Antibody Fv design against a Rhodobacterales YCII-related domain

The binder covered a surface of this YCII-related domain-containing protein made up of short strands, neighbouring helices and the loops around them. All structures and effects here were computed with a predictive model, and none was measured.

Target sequence: MVTRIDKIEGGKIVQTAEPDTDGYYHCYPEGQTMAKYMIRCSNLDEAADFLATNKRGRIRMNPDWSLIVDNIHIDGKPRESL

Starting Fv: VH: QVQLVQSGAEVKKPGSSVKVSCKASGGSFDNYDTSWVRQAPGQGLEWMGWIIPPFDSTNYAQKFQGRVIITADESSNTAYMELNSLKSEDTAVYYCAKKPHPDPGAPGISFSDPLDIWGQGTMVTVSS VL: DIVLTQTPLSLPVSLGDQASISCRSSQSLVNSNGNTPLHWYLQKPGQSPKLLIYKVSNRFSGVPDRFSGSGSGTDFTLKISRVEAEDLGVYFCSQSLSFKQETFGAGTKLELK

The predicted pose of the binder on its target:
Amino acid sequence: MVTRIDKIEGGKIVQTAEPDTDGYYHCYPEGQTMAKYMIRCSNLDEAADFLATNKRGRIRMNPDWSLIVDNIHIDGKPRESL
Amino acid sequence: QVQLVQSGAEVKKPGSSVKVSCKASGGSFDNYDTSWVRQAPGQGLEWMGWIIPPFDSTNYAQKFQGRVIITADESSNTAYMELNSLKSEDTAVYYCAKKPHPDPGAPGISFSDPLDIWGQGTMVTVSS
Amino acid sequence: DIVLTQTPLSLPVSLGDQASISCRSSQSLVNSNGNTPLHWYLQKPGQSPKLLIYKVSNRFSGVPDRFSGSGSGTDFTLKISRVEAEDLGVYFCSQSLSFKQETFGAGTKLELK
Repeated sequence: MVTRIDKIEGGKIVQTAEPDTDGYYHCYPEGQTMAKYMIRCSNLDEAADFLATNKRGRIRMNPDWSLIVDNIHIDGKPRESL
Repeated sequence: QVQLVQSGAEVKKPGSSVKVSCKASGGSFDNYDTSWVRQAPGQGLEWMGWIIPPFDSTNYAQKFQGRVIITADESSNTAYMELNSLKSEDTAVYYCAKKPHPDPGAPGISFSDPLDIWGQGTMVTVSS
Repeated sequence: DIVLTQTPLSLPVSLGDQASISCRSSQSLVNSNGNTPLHWYLQKPGQSPKLLIYKVSNRFSGVPDRFSGSGSGTDFTLKISRVEAEDLGVYFCSQSLSFKQETFGAGTKLELK
């Protein structure tokens, strides 16, 4: 069970992905920020599995903030190692 | 209103390949997804896989892994399903289908969404 | 793989009857955000499948209210309160819990006695 997806800067956790009010995590293709390009993931396991499979995909860290990132760790591991 | 129009029926010999096309019209190619589902005569529906072109993402059912190739051409709003090494058991109607596409500004698709738009189906007959 | 088992495989009815179709999943379809992606389709002879019910109990646009879906976890039911001739055909349940795999039940043929 995946418990967290984190943004890493300078070797440190600087943000952890949060779902929207309906419980969805938002994933975006590289280079896109408009809502019509996102896919809603129902839980962290789905988001993590999708992002590990699609290494250029990005995830929105906080629904109230437009921070969408590609440099992430999934439960402490770089997604490239998964 | 989006419509999916598929290529015409094909008759193939065992060991050959088939490539079925699925053209979307009457809508936009935003967050375009295409799923492929087949149905042998008198049988149920069998999911083959899908493509999500904005992510360059493909997913195949394990049964078809290594034999199926799903691709898309965004410039022509067309998805393709190619099935190789055909056997008589591959005789079926092949459908393309899509998940709901909301109006501009609405949330994107969810993986959990149903297939609400279906093509007309393409009959592929594999016989010697 | 998630297996969906439909019963019965054939359901003979008279027009005006109530009909009930069961779909059982080999594992829970509830995801952690509370959604249950279990859907129902009708395929009439010579036609593509049409969406009837999505996420257990939500009627798709244009679907008459004589169709209802219910269930939870692993056990799901589609009910038709009064069967009409246009309802005849094959009903499939499906699940879309994972982006890597979607599966369908084997189908239930609703047909006249």

Numbering is sequential along each chain, and binder residues are marked heavy or light. At the start, heavy CDR-H2 lay against the target's Pro29, Ile39 and Phe50, and CDR-H3 ran along its Arg40 strand. The light chain reached the target's Tyr24, Ser42 and Asp49. The starting Fv was the first lead.

Heavy F111W with light S32R was predicted to weaken binding greatly. Heavy Trp111 met the same target residues as the phenylalanine (Ile39, Cys41, Glu46 and Phe50), but heavy Gly108 lost its backbone hydrogen bond to the target's Arg40. Light residue 32 went from grazing the target's Ser42 and Asn43 to touching Met1. The larger ring may have crowded CDR-H3, although the arginine could also have been responsible.

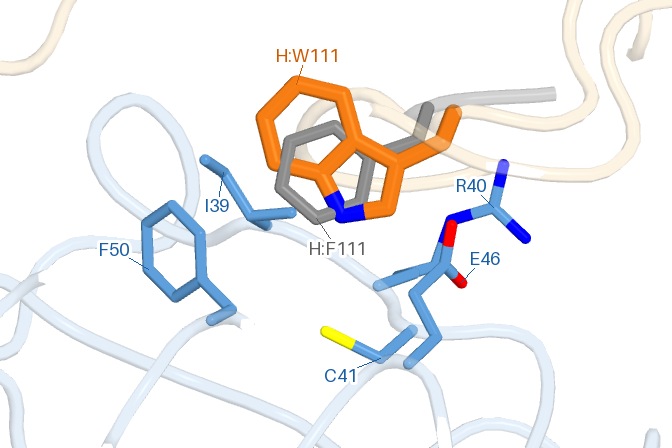
Heavy F111W near target Ile39, Cys41, Glu46 and Phe50, with the old side chain gray, the new one orange and the target blue. Dashes in these pictures mark polar contacts in a single prediction; some don't hold up in repeat predictions, and the text doesn't count them.

Heavy F55L and S110N with light L97A seemed to hurt predicted binding badly. The mutant could not be placed reliably on the target. Heavy Phe55 had filled a largely nonpolar patch formed by the target's Cys27, Tyr28, Pro29, Ile39, Phe50 and Gly57. Heavy Ser110 had rested against the target's Arg40, while light Leu97 had only brushed Glu46. Losing the ring was a plausible cause.

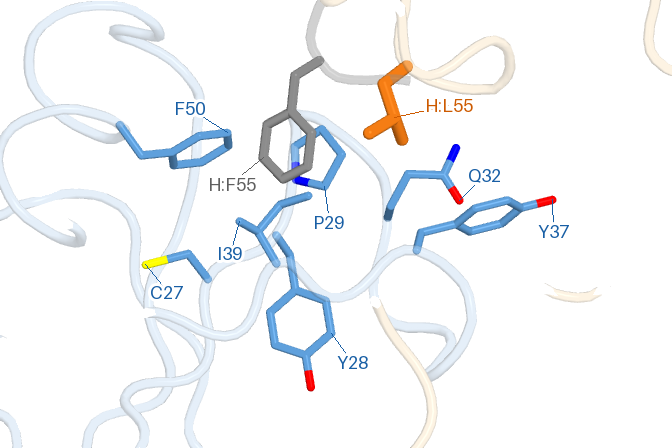
Heavy F55L with target Cys27, Tyr28, Pro29, Ile39 and Phe50.

With heavy F55D and light F99H, the modelled hold on the target was looser. Heavy Asp55 left the nonpolar patch and hydrogen-bonded to the backbone of the target's Glu30, close to that residue's like charge. Light residue 99 gained a hydrogen bond to the target's Asp49 but gave up Phe50. Polar contacts apparently made up poorly for lost hydrophobic ones.

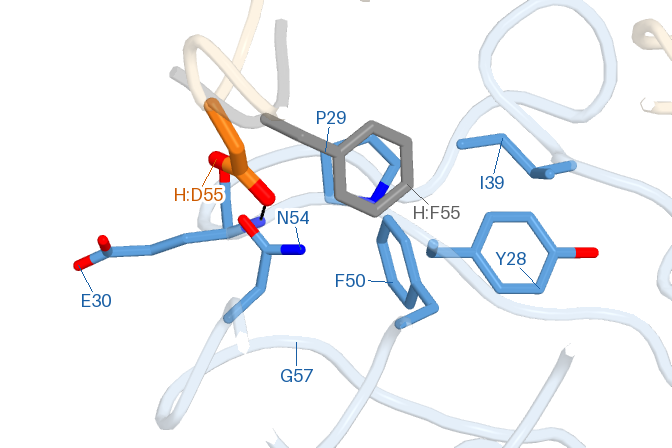
Heavy F55D with target Pro29, Glu30, Phe50 and Asn54.

After heavy F55V with light S98R and F99M, the binder was predicted to bind more loosely. Its pose shifted, and heavy Val55 reached only Pro29 of the target patch, probably being too short to fill it. Light residue 98 traded a faint contact with the target's Glu46 for one with Asp49. Light Met99 retained the target's Phe50 and added Thr53.

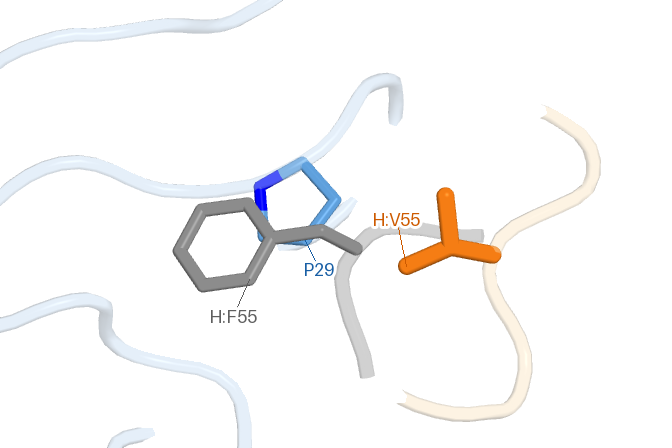
Heavy F55V beside target Pro29, with the old binder laid onto the new pose.

Heavy D56E with S110Y was a predicted setback. Heavy residue 56 lost its marginal contact with the target's Asn54. Heavy Tyr110 added the target's Tyr24 to its Arg40 contact, but heavy Gly108 lost a backbone hydrogen bond to the target's Ala35. The bulkier side chain may have displaced the loop.

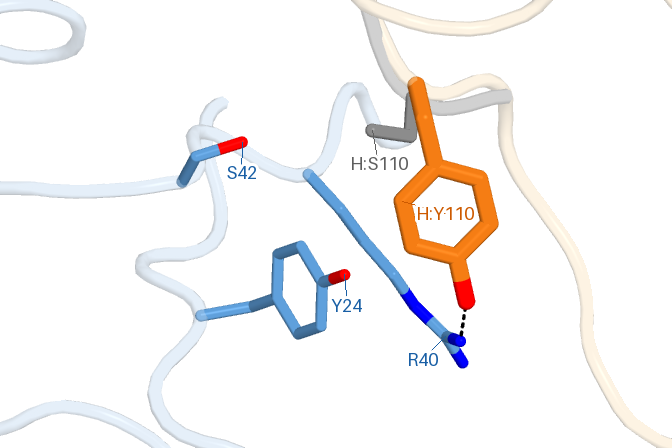
Heavy S110Y with target Tyr24, Arg40 and Ser42.

Heavy D30E with light N31S and L97M was expected to leave the complex about as strong as before. Heavy residue 30 lost its salt bridge to the target's Lys36, which heavy Phe29 now touched. Light residue 31 lost its hydrogen bond to the target's Ser42, and light Met97, like the leucine, just grazed Glu46. Neither polar link appeared essential, but the current lead stayed.

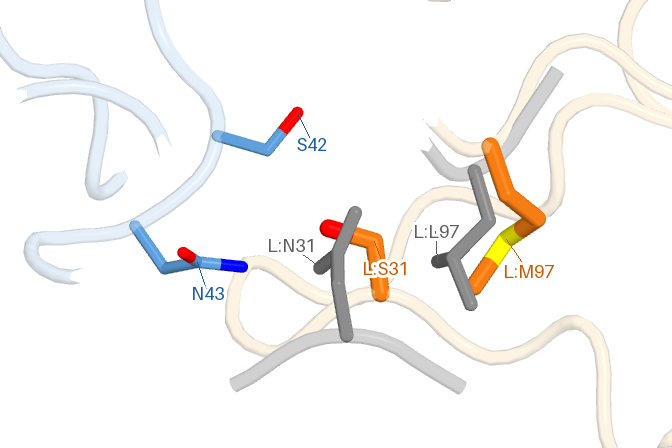
Light N31S and L97M, shown with target Ser42 and Asn43.

Heavy I109V and S110T with light K100H weakened predicted binding sharply. Heavy Val109 kept the backbone pairing with the target's Arg40 and added Met38, and heavy Thr110 gained the target's Tyr24. However, heavy Gly108 lost its bond to that arginine. At light 100, a salt bridge to the target's Asp49 became a hydrogen bond. Histidine is mostly uncharged, which may have contributed.

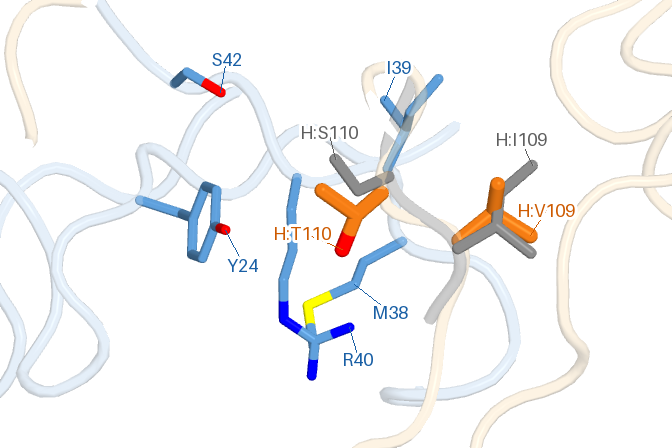
Heavy I109V and S110T with target Tyr24, Met38, Ile39 and Arg40.

Heavy S110D with light N31G appeared very damaging to modelled binding. No dependable arrangement of the complex emerged, even though an aspartate might have paired with the target's Arg40. Light residue 31 had already given up its hydrogen bond to the target's Ser42 without apparent cost. Suspicion therefore fell on the aspartate, or on glycine making CDR-L1 more flexible.

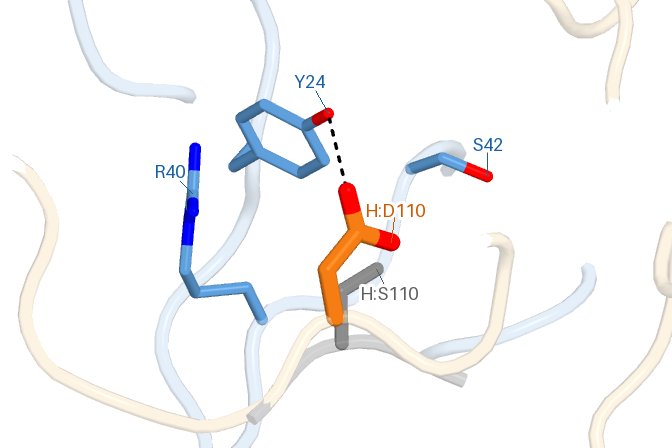
Heavy S110D with target Tyr24, Arg40 and Ser42.

Heavy D30S with light S98F loosened the computed hold on the target. Heavy Ser30 could not retain the salt bridge to the target's Lys36. Light Phe98 found no lasting partner, whereas the serine had skimmed the target's Glu46. Since that bridge had seemed dispensable earlier, the contacts did not clearly explain the loss.

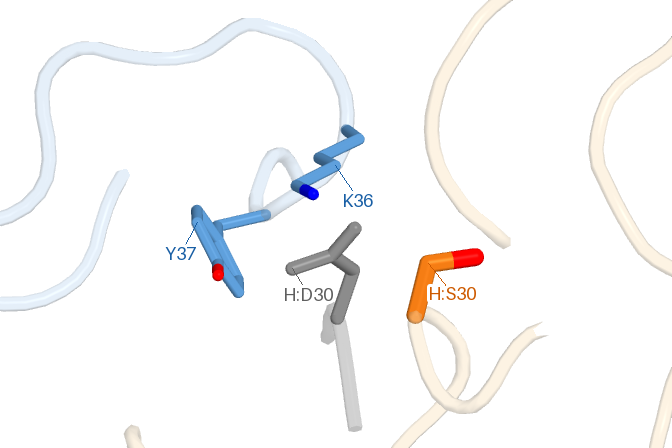
Heavy D30S with target Lys36 and Tyr37.

After heavy F55M and I109E with light F99Y, the binder was expected to bind far more loosely. Its placement was too uncertain to read new contacts. The mutations removed the ring from the target's Pro29 patch, put a charge where CDR-H3 paired with the target's backbone, and added a hydroxyl near its Asp49. Any of these could have mattered.

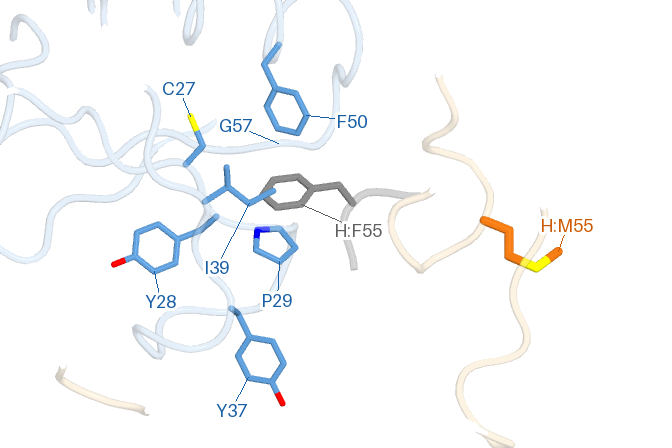
Heavy F55M laid onto the earlier pose, with target Tyr28, Pro29, Ile39 and Phe50.

Heavy D30N and I109G with light F99Y amounted to a large predicted setback. Heavy Asn30 lost the target's Lys36, while light Tyr99 kept Phe50 and gained a hydrogen bond to Asp49. Heavy Gly109 still paired with the target's Arg40, but heavy Gly108 lost its bond to Ala35. Consecutive glycines may have left CDR-H3 too mobile.

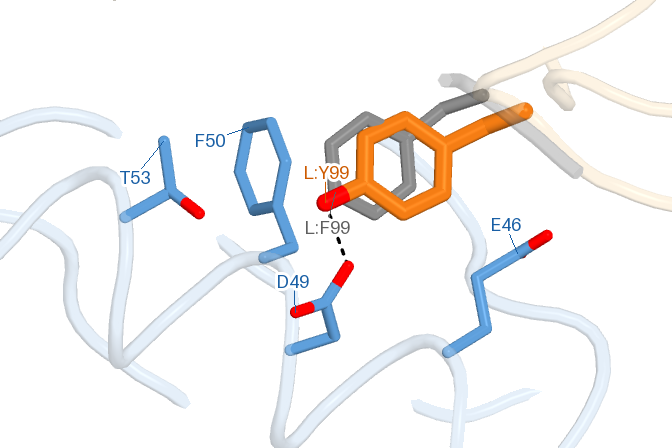
Light F99Y with target Glu46, Asp49, Phe50 and Thr53.

Heavy F111L with light E102S was expected to strengthen the complex. Heavy Leu111 let go of the target's Cys41, kept Ile39, Glu46 and Phe50, and formed a new backbone hydrogen bond with Arg40. Heavy Ile109 also gained contact with the target's Ile39. The smaller side chain probably let the loop settle against the strand. Light residue 102 had no persistent target contact in either form, though removing its charge may have helped. Both mutations entered the current lead.

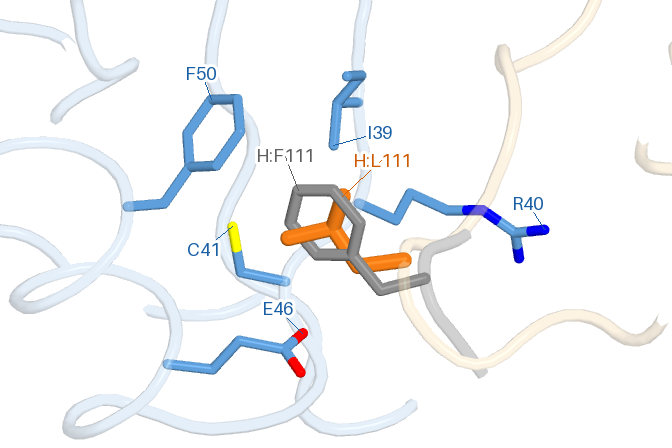
Heavy F111L with target Ile39, Arg40, Cys41, Glu46 and Phe50.

Heavy Y32R, I52V and P107A weakened predicted binding relative to that lead. Heavy Tyr32 had touched the target's Tyr37 and Ile39 and bonded to the Tyr37 backbone, whereas the arginine contacted Lys36 instead. Heavy Val52 lost the target's Phe50 and scarcely reached Ile39. Heavy Ala107 lacked the proline's close contact with the target's Met38 and Arg40. The combined loss of nonpolar contact was a likely cause.

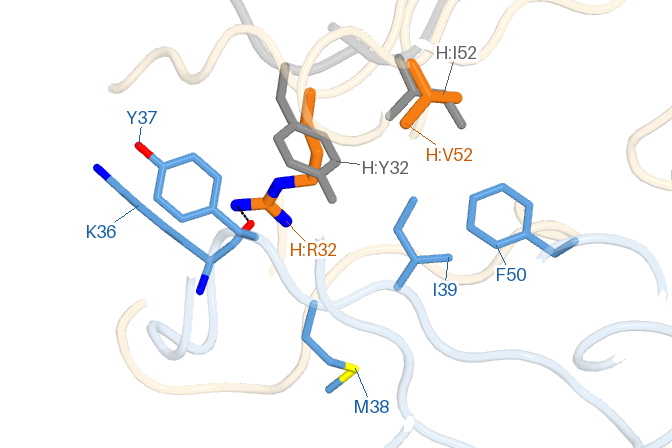
Heavy Y32R and I52V with target Lys36, Tyr37, Ile39 and Phe50.

Heavy F29S and Y32I with light N31T seemed to help modelled binding. Heavy Ile32 stayed against the target's Tyr37 but lost the backbone hydrogen bond and the Ile39 contact. Heavy residue 29 had no stable target contact before or after. Light residue 31 exchanged its hydrogen bond to the target's Ser42 for a glancing contact with Asn43, and light Asn35 lost its bond to the target's Tyr24. These losses did not explain the gain. All three mutations were carried into the current lead.

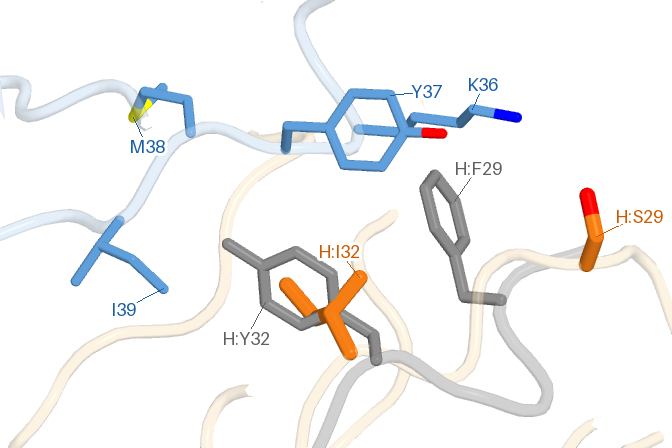
Heavy Y32I and F29S with target Lys36, Tyr37, Met38 and Ile39.

Heavy I109Y and S110E with light F99Y made the predicted hold much looser. Heavy Tyr109 kept the target's Ile39 and Arg40 and added a backbone bond to Met38. Heavy Glu110 gained a salt bridge to the target's Arg40 and a hydrogen bond to Tyr24, and light Tyr99 bonded to the target's Asp49 and Thr53. Yet heavy Leu111 lost its backbone bond to the target's Arg40, suggesting that the loop's fit mattered more than added polar contacts.

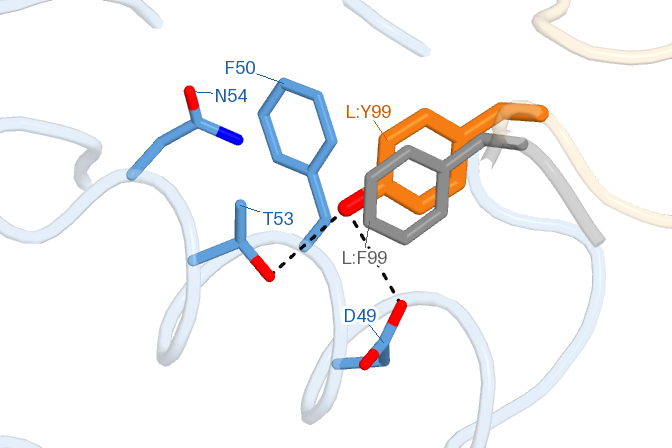
Light F99Y with target Asp49, Phe50, Thr53 and Asn54.

After light F99Y and K100R, the binder was predicted to bind more loosely. Light Tyr99 kept the target's Asp49 and Phe50, and light Arg100 kept the salt bridge to Asp49. Both now hydrogen-bonded to the target's Thr53, which their predecessors had simply touched. The new bonds may not have repaid the cost of shedding water, but the contacts showed no clear defect.

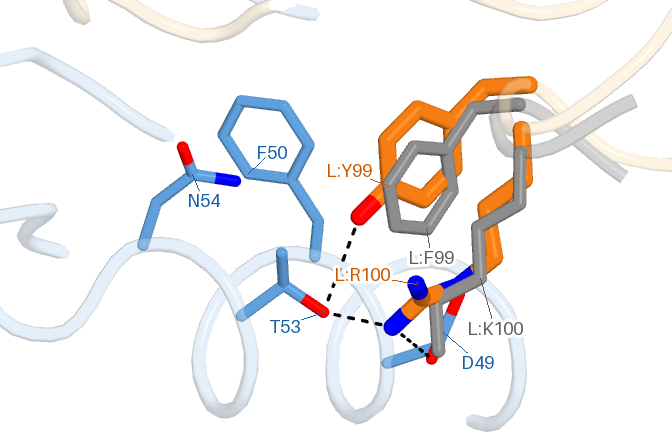
Light F99Y and K100R with target Asp49, Phe50, Thr53 and Asn54.

The best design overall carried heavy F29S, Y32I and F111L with light N31T and E102S. It was predicted to bind far better than the start, with a confidently modelled interface.

Final Fv: VH: QVQLVQSGAEVKKPGSSVKVSCKASGGSSDNIDTSWVRQAPGQGLEWMGWIIPPFDSTNYAQKFQGRVIITADESSNTAYMELNSLKSEDTAVYYCAKKPHPDPGAPGISLSDPLDIWGQGTMVTVSS VL: DIVLTQTPLSLPVSLGDQASISCRSSQSLVTSNGNTPLHWYLQKPGQSPKLLIYKVSNRFSGVPDRFSGSGSGTDFTLKISRVEAEDLGVYFCSQSLSFKQSTFGAGTKLELK

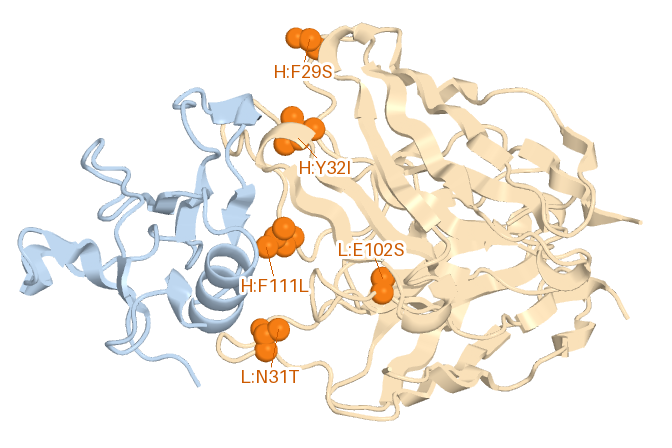
The final complex, with the target pale blue, the binder pale orange and the changed side chains as orange spheres.

The predictions favored hydrophobic coverage of the target's Ile39 and Phe50, together with backbone pairing to its Arg40. The preferred residues around that nonpolar surface were phenylalanine at heavy 55 and light 99, isoleucine at heavy 52 and 109, and leucine at heavy 111. A small serine suited heavy 110, beside the target's Arg40. At the edges, the favored design had isoleucine at heavy 32 against the target's Tyr37 and lysine at light 100 against its Asp49. The heavy 30 salt bridge and light 31 hydrogen bond looked optional.

No mutation was tested alone, so these preferences remained inferences. The predictions argued against replacing either interface phenylalanine, changing heavy 109 or 110, enlarging heavy 111, or adding polar contacts at the expense of nonpolar fit and backbone pairing.